Engineer: What is the target?

Analyst: It is a Marinimicrobia protein annotated as containing a ribosomal RNA adenine methylase transferase N-terminal domain, possibly just one domain of the full chain. The site is a mostly helical surface near its C-terminal end, with adjoining loops.

Engineer: Here is the target sequence: MIFWLIEQLDFWSDAYIMMQREVAERLIADVGTKQYGRISVVTSVYLKKKICLNIPPEVFYPKPKVRSSLVKFTKRTKSIVRDAEFVKFNNLVRTAFSMRRKMIKNTLAGYDFSSEVKNSIDFTRRPETISPKEFAFLTKSIL

The starting binder is this nanobody, numbered sequentially like the target: EVQLVESGGGVVQPGGSLRLSCVASRIDVSDSILAWYRQTPGNQRDWLATIYDQNKNTYADSVKGRFTVSRDNAKNTVYLQMNSLRPEDTALYYCRDLLYDYWGQGTLVTVSS

Predicted complex (target, then binder):
């Protein structure tokens, strides 16, 4: 669903989606946190995301076993990752998170990067410490 | 389009200090990645530092410990604090946005007696 919203950016302004709390937490997770991952990164370059409401289970019938959250999505006015760059960006982020505990110098070893990004980004860092804009910079720097 | 305007260059004696500013427009500096470069005549621009957040910034070995970068989001400005300046630091200093590949006009720093 979220990737479908990204594909349809021209057709909506705000979206409110109810989901399991754990899914919402991964979507809004900040860099450096345990929940931060590929979906946090990829969605953040196109969307602003906010938990608006944690929904008490007693508002449902029958009462669910899991907690729910309402997430508001708004479009970023300007995305640092263009449509033509999306596949490279998504693949790079997926590769970096394939071994979450590994340094990106190891997981991204199959890529060639410009000297500028190699000077600027410490490749001994693990993917959970790399911000969405840093992943965008890596993508733009693939040779 | 992104615009970057450097300022703060000038003449300073060896051992002195100088702070350069780079004011950005049409982007928020907090949403981008900016870097400082310098260039001497006849040479390529040398990377000096990359600005992320206060605790994630990176520096070239030649300036590490002497130069510090910082960012003021309210003023949409990044800074290069240069301490313990040497004659070899004489150069034209540039601010660059690495995500959109925009350069400022440069500001001249001369270190001489």
């Amino acid at each position: 669903m979220i990737f479908w919203l990204i594909e349809q950016l021209d057709f909506w302004s705000d979206a409110y989606i109810m989901m399991q709390r754990e899914v919402a937490e991964r979507l809004i997770a900040d860099v450096g946190t345990k929940q931060y991952g590929r979906i946090s990164v990829v969605t953040s370059v196109y969307l602003k995301k906010k938990i608006c409401l944690n929904i008490p289970p007693e508002v449902f019938y029958p009462k669910p076993k899991v907690r729910s959250s309402l997430v508001k999505f708004t479009k970023r006015t300007k995305s640092i990752v263009r449509d033509a760059e999306f596949v490279k960006f998504n693949n790079l982020v997926r590769t970096a998170f394939s071994m979450r505990r590994k340094m990106i110098k190891n997981t991204l070893a199959g890529y060639d990067f410009s000297s500028e990004v190699k000077n600027s980004i410490d490749f001994t860092r693990r993917p959970e410490t790399i911000s969405p804009k840093e992943f965008a910079f890596l993508t733009k720097s693939i040779l | 389009e992104v615009q970057l305007v450097e300022s703060g260059g000038g003449v300073v004696q060896p051992g002195g200090s100088l702070r350069l500013s780079c004011v950005a427009s049409r982007i928020d500096v907090s949403d981008s990645i900016l870097a400082w470069y310098r260039q001497t005549p006849g040479n390529q621009r040398d990377w000096l530092a990359t600005i992320y957040d206060q605790n994630k910034n990176t520096y070239a070995d030649s300036v590490k410990g002497r130069f510090t970068v910082s960012r003021d989001n309210a003023k949409n400005t990044v800074y290069l604090q240069m301490n313990s300046l040497r004659p070899e630091d004489t150069a034209l200093y540039y601010c660059r946005d690495l995500l959109y590949d925009y350069w400022g006009q440069g500001t001249l720093v001369t270190v001489s007696s």

Analyst: Every structure and binding effect discussed here is a computational prediction, not a measurement. Initially, CDR1 lies against target K133, E134 and F137, CDR2 centres on target S120, and CDR3 reaches target K78, I80, E116 and F137. Each mutant is built on the running best and compared with it.

Engineer: Does R96Y/L98F strengthen binding?

Analyst: No, predicted binding stays about the same, so neither substitution is kept. In CDR3, R96 gives up its salt bridge with target E116, while F98 retains the leucine's contact with target F137 and also reaches E116. The gain may offset the loss.

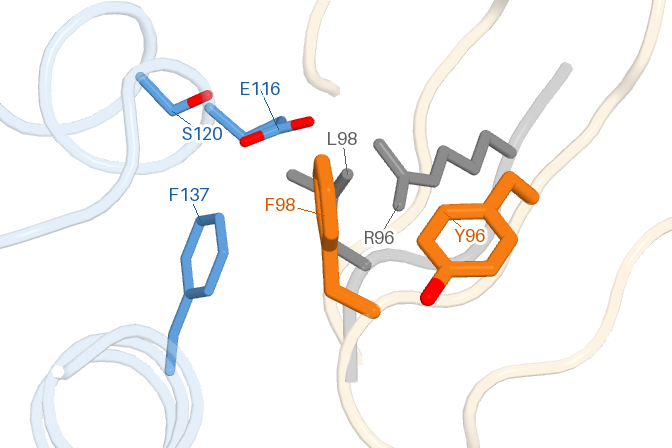
R96Y/L98F near target E116, S120 and F137, with old side chains gray, new ones orange and target residues blue. In every panel, a dashed line is a polar contact in that particular model; the description keeps to bonds found in a majority of the models.

Engineer: After Y100D, does binding go down?

Analyst: Yes, it is predicted to go down, and the starting design stays. The CDR3 tyrosine rests against target K78 and I80. Aspartate forms a salt bridge with K78, but both it and binder L99 lose I80. In this background, the charge pair apparently does not repay the lost packing.

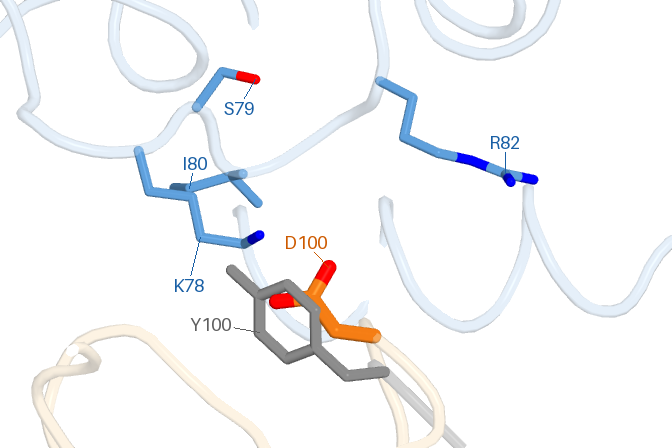
Y100D with target K78, I80 and R82.

Engineer: Could D31Q/S32W weaken the interaction?

Analyst: Yes, it likely weakens it greatly, and the pair is dropped. In CDR1, D31 only grazes target I80 and K133, while the S32 backbone hydrogen-bonds to K133. The mutant has no reliable placement, so crowding by tryptophan is only a guess.

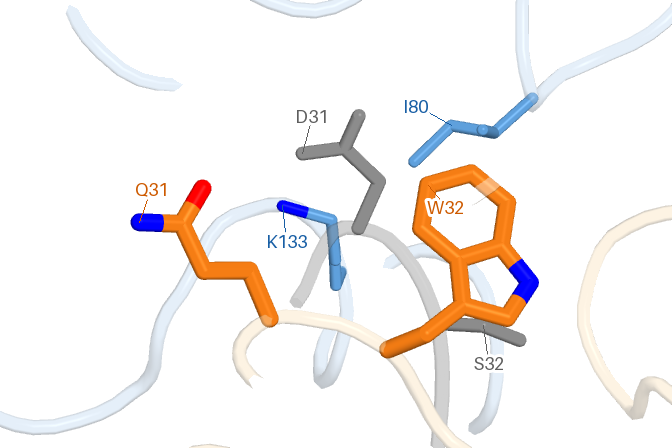
D31Q/S32W beside target I80 and K133.

Engineer: Does Q54S/N55G strengthen binding?

Analyst: Yes, predicted binding strengthens, making this the running best. Neither original CDR2 residue holds a lasting contact. S54 now hydrogen-bonds to target R125 and E134, while G55 makes no contact but may help the loop turn. Binder D31 gains a salt bridge and backbone hydrogen bond with target K133, although S30 loses its bond there. The two substitutions' effects cannot be separated.

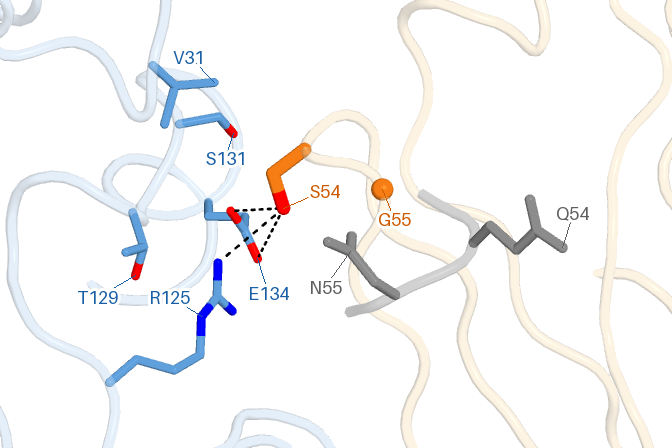
Q54S/N55G near target R125, S131 and E134, with the old binder laid onto the new pose.

Engineer: With R96T/Y100V, does binding drop?

Analyst: Yes, the predicted drop is large, and the running best stands. The mutant removes the arginine paired with target E116 and the ring lying against target K78. Shorter side chains may reach neither, but the modelled complex is too uncertain to tell.

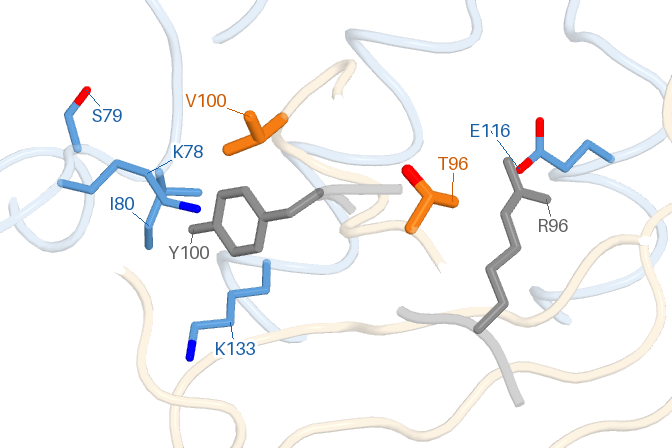
R96T/Y100V with target K78, I80 and E116.

Engineer: Could D31S/I33V/L99A/Y100M weaken the interaction?

Analyst: Yes, it likely weakens it severely, so none is retained. Beforehand, D31 pairs with target K133, I33 touches target K133 and E134, L99 covers target K133, A136 and F137, and Y100 meets target K78. No dependable pose emerges. Trimming several contacts around K133 together is a plausible cause.

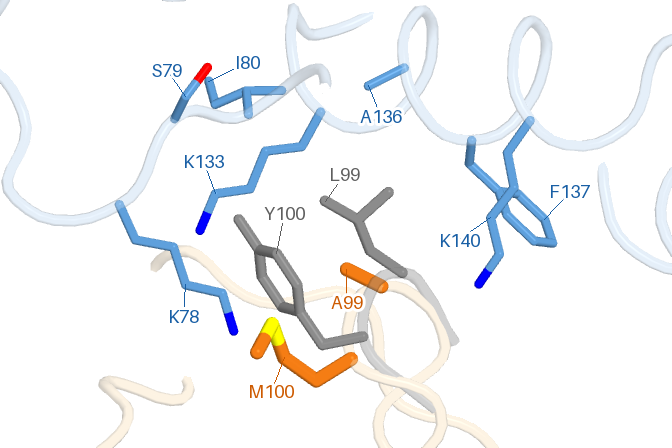
L99A and Y100M near target K78, K133, A136 and F137, with the mutant laid onto the earlier design's pose.

Engineer: Does K56S/T58N improve binding?

Analyst: Yes, it is predicted to, and it becomes the running best. In CDR2, K56 lies against target R125, so the serine, which makes no contact, may relieve repulsion between positive charges. T58 hydrogen-bonds to the target's S120 backbone, whereas N58 bonds to the N119 backbone and touches D122. Either substitution could be responsible.

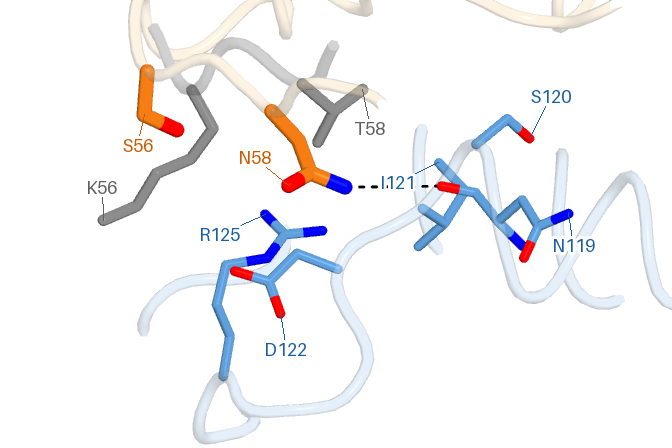
K56S/T58N with target N119, S120, D122 and R125.

Engineer: Does binding fall after I33S/Y52P/N58H/Y100V?

Analyst: Yes, it falls steeply in the prediction, and the mutant is set aside. The pose shifts. S33 only brushes target K133 and E134, and V100 loses target K78. P52 keeps target E134 but lacks the tyrosine's bonds to the target's S120 and D122 backbone, while H58 leaves target N119 for R125. No single loss can be blamed.

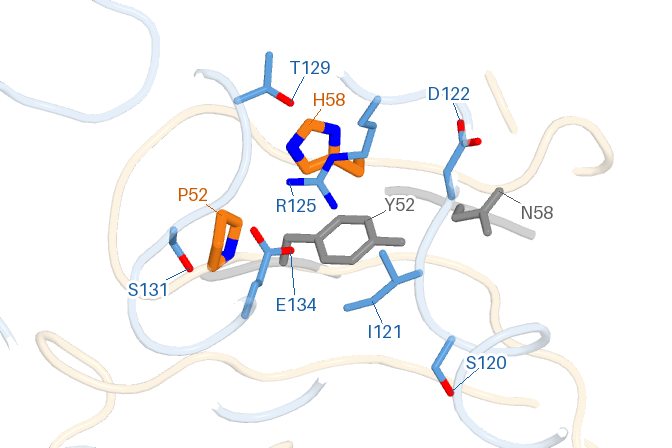
Y52P and N58H among target S120, D122, R125 and E134.

Engineer: Could Y52T weaken the interaction?

Analyst: Unlikely; it should strengthen it, and T52 joins the running best. The CDR2 tyrosine spans target S120, I121, D122, R125 and E134. Threonine touches only E134, but adds a hydrogen bond to it. Binder I33 also regains target F137, and T50 settles against target S120. A small hydroxyl side chain seems to suit the glutamate and let neighbouring residues seat better.

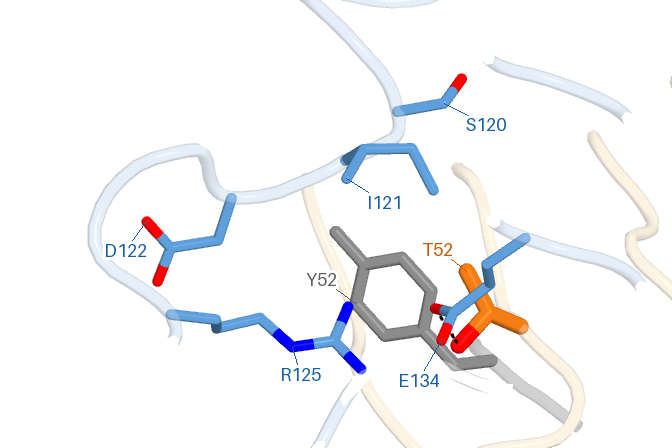
Y52T with target S120, D122, R125 and E134.

Engineer: Does N58A/L98F/Y100R/D101E strengthen binding?

Analyst: No, predicted binding gets much weaker, so the running best is unchanged. N58 now bonds to the target's N119 and S120 backbone, which A58 merely touches. F98 keeps target F137 but loses the backbone bond to target K140. R100 makes only glancing contact near target K78 and R82, perhaps repelled. E101 pairs with R82 but approaches target E85, and binder D31 loses target K133. The losses probably add up.

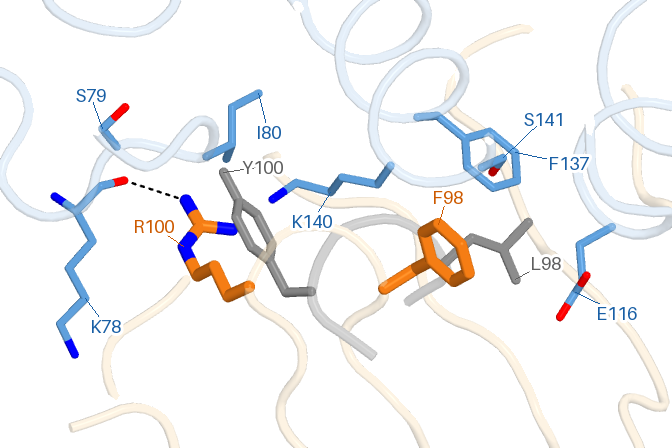
L98F and Y100R near target K78, I80, F137 and K140.

Engineer: After D31Q/I33E/T50E/S54A, does binding go down?

Analyst: Yes, it is expected to go far down, and all four are discarded. They remove D31's charge beside target K133, I33's hydrophobic contact with target F137, and the hydroxyls bonding T50 to target S120 and S54 to target R125 and E134. Added glutamates might also repel E134, but there is no trustworthy pose to check.

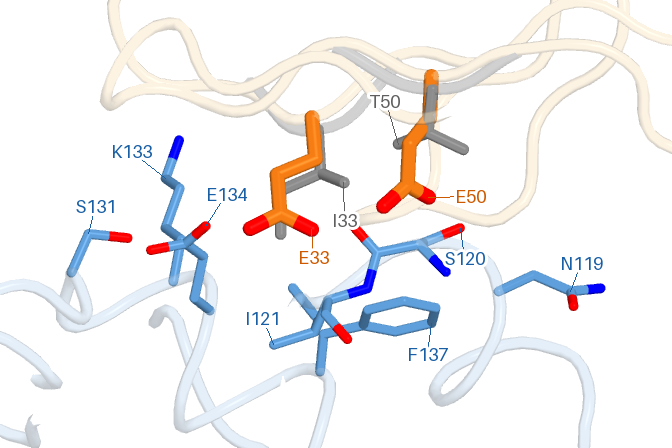
I33E and T50E near target S120, K133, E134 and F137, with the mutant laid onto the earlier design's pose.

Engineer: Could N58K weaken the interaction?

Analyst: Unlikely; it should stay similar, and N58 remains. Lysine rests against target N119 and S120 without asparagine's hydrogen bonds, while binder S54 gains a bond to the target's T129 backbone. The bonds from position 58 therefore look replaceable.

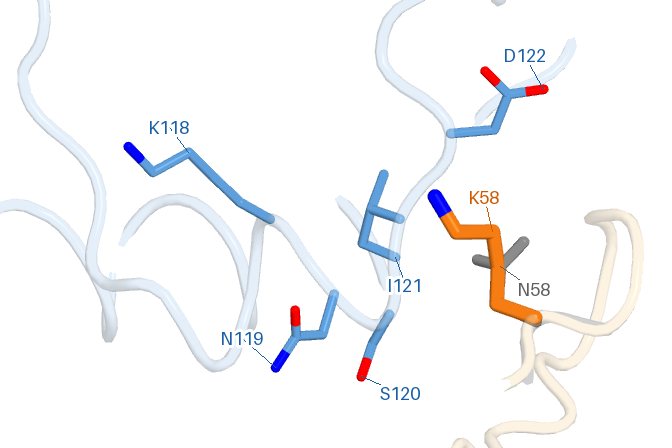
N58K beside target N119, S120 and D122.

Engineer: Does N58Y/L98Y/L99S/Y102K strengthen binding?

Analyst: No, modelled binding is far weaker, and the mutant goes no further. Beforehand, N58 bonds to the target backbone, both leucines cover target F137 and bond to target K140 through their backbones, and Y102 bonds to target K78. Serine may leave F137 exposed and lysine may repel K78, though the mutant cannot be placed with confidence.

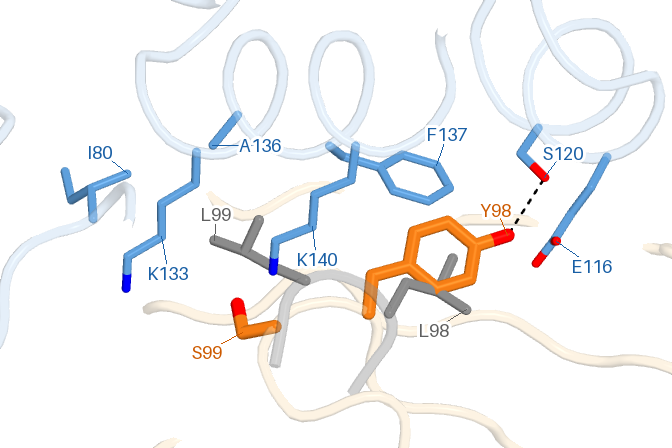
L98Y and L99S near target K133, A136, F137 and K140.

Engineer: With D31W, does binding decrease?

Analyst: Yes, a decrease is predicted, so D31 stays. Tryptophan reaches target S44, V45, R76, I80 and P132, but gives up the salt bridge and backbone bond with target K133. Binder L99 also loses K133, and L98 loses its bond to target K140. The bulky ring seems to gain surface at the expense of CDR3's fit.

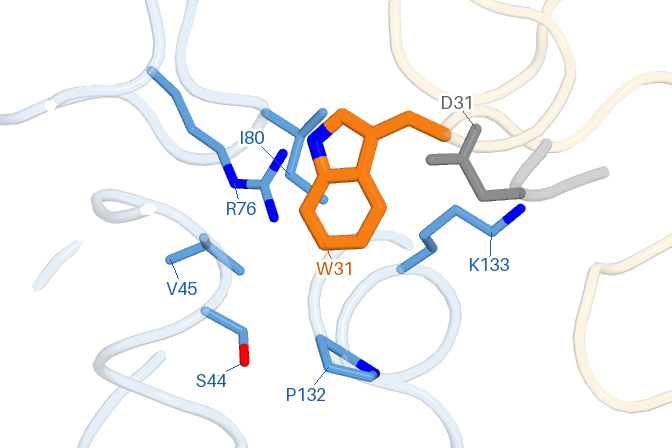
D31W among target S44, V45, R76, I80, P132 and K133.

Engineer: Could S30E/N57L/Y100D/Y102F weaken the interaction?

Analyst: Unlikely; it should strengthen it, and all four enter the running best. Positions 30 and 57 make no lasting contact before or after. D100 replaces ring contact with a salt bridge to target K78, F102 loses the tyrosine's bond to K78, and binder D31 loses its salt bridge to target K133. These contacts do not clearly explain the gain. Y100D alone was unfavourable earlier, so either its context matters or the other substitutions compensate.

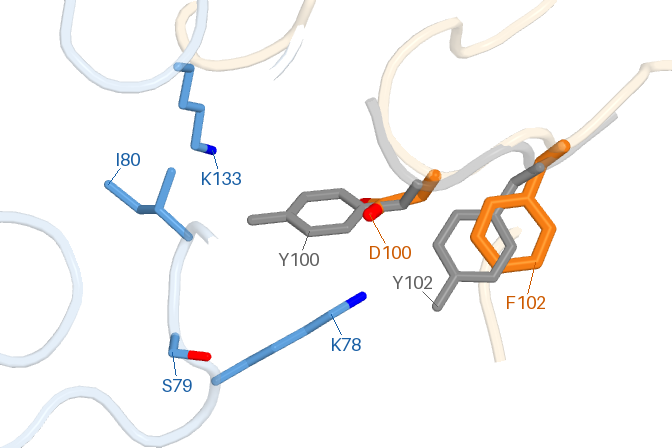
Y100D and Y102F near target K78, I80 and K133.

Engineer: Does T50F strengthen binding?

Analyst: No, predicted binding gets much weaker, and T50 is kept. This CDR2 threonine both touches and hydrogen-bonds to target S120, whereas phenylalanine only touches it. New bonds from binder Y37 to target E116 and N58 to target N119 do not compensate. The spot appears to favour a small, uncharged hydroxyl side chain.

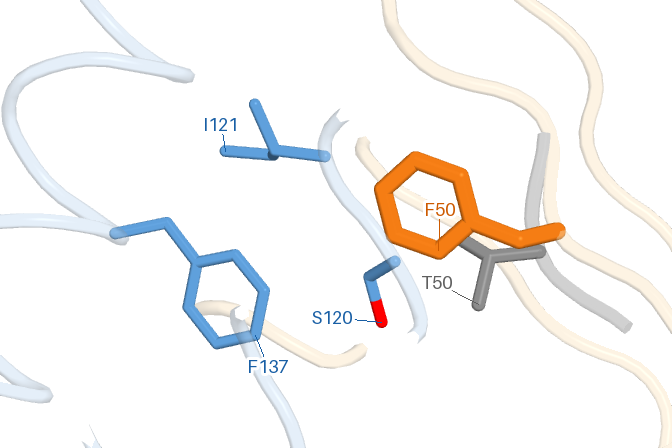
T50F with target S120, I121 and F137.

Engineer: Which design is best overall?

Analyst: The one carrying S30E/Y52T/Q54S/N55G/K56S/N57L/T58N/Y100D/Y102F. It is predicted to bind far better than the start, with a confidently modelled interface.

Its sequence is: EVQLVESGGGVVQPGGSLRLSCVASRIDVEDSILAWYRQTPGNQRDWLATITDSGSLNYADSVKGRFTVSRDNAKNTVYLQMNSLRPEDTALYYCRDLLDDFWGQGTLVTVSS

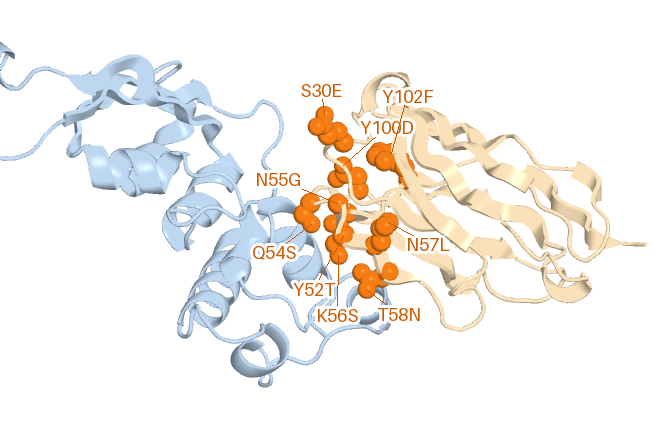
The final complex, with the target pale blue, the binder pale orange and side chains that differ from the start as orange spheres.

Engineer: What does this target want from a binder?

Analyst: The predictions favour small hydroxyl side chains in CDR2: T50 against target S120, T52 against target E134, and S54 between target R125 and E134. Binder N58 bonds to the target's S120 backbone, though lysine does about as well.

They also favour hydrophobic cover for target F137 from I33, L98 and L99, although those positions only change alongside others. Backbone bonds from both leucines hold target K140, and one from D31 holds target K133. At the edges, R96 pairs with target E116 and D100 with target K78, but the first may be replaceable and the second appears in an improved design only with other substitutions.

On these predictions, avoid large aromatic rings at binder positions 31 and 50 and, more tentatively, positive charges facing target K78 or R125, or shrinking the hydrophobic side chains around target F137.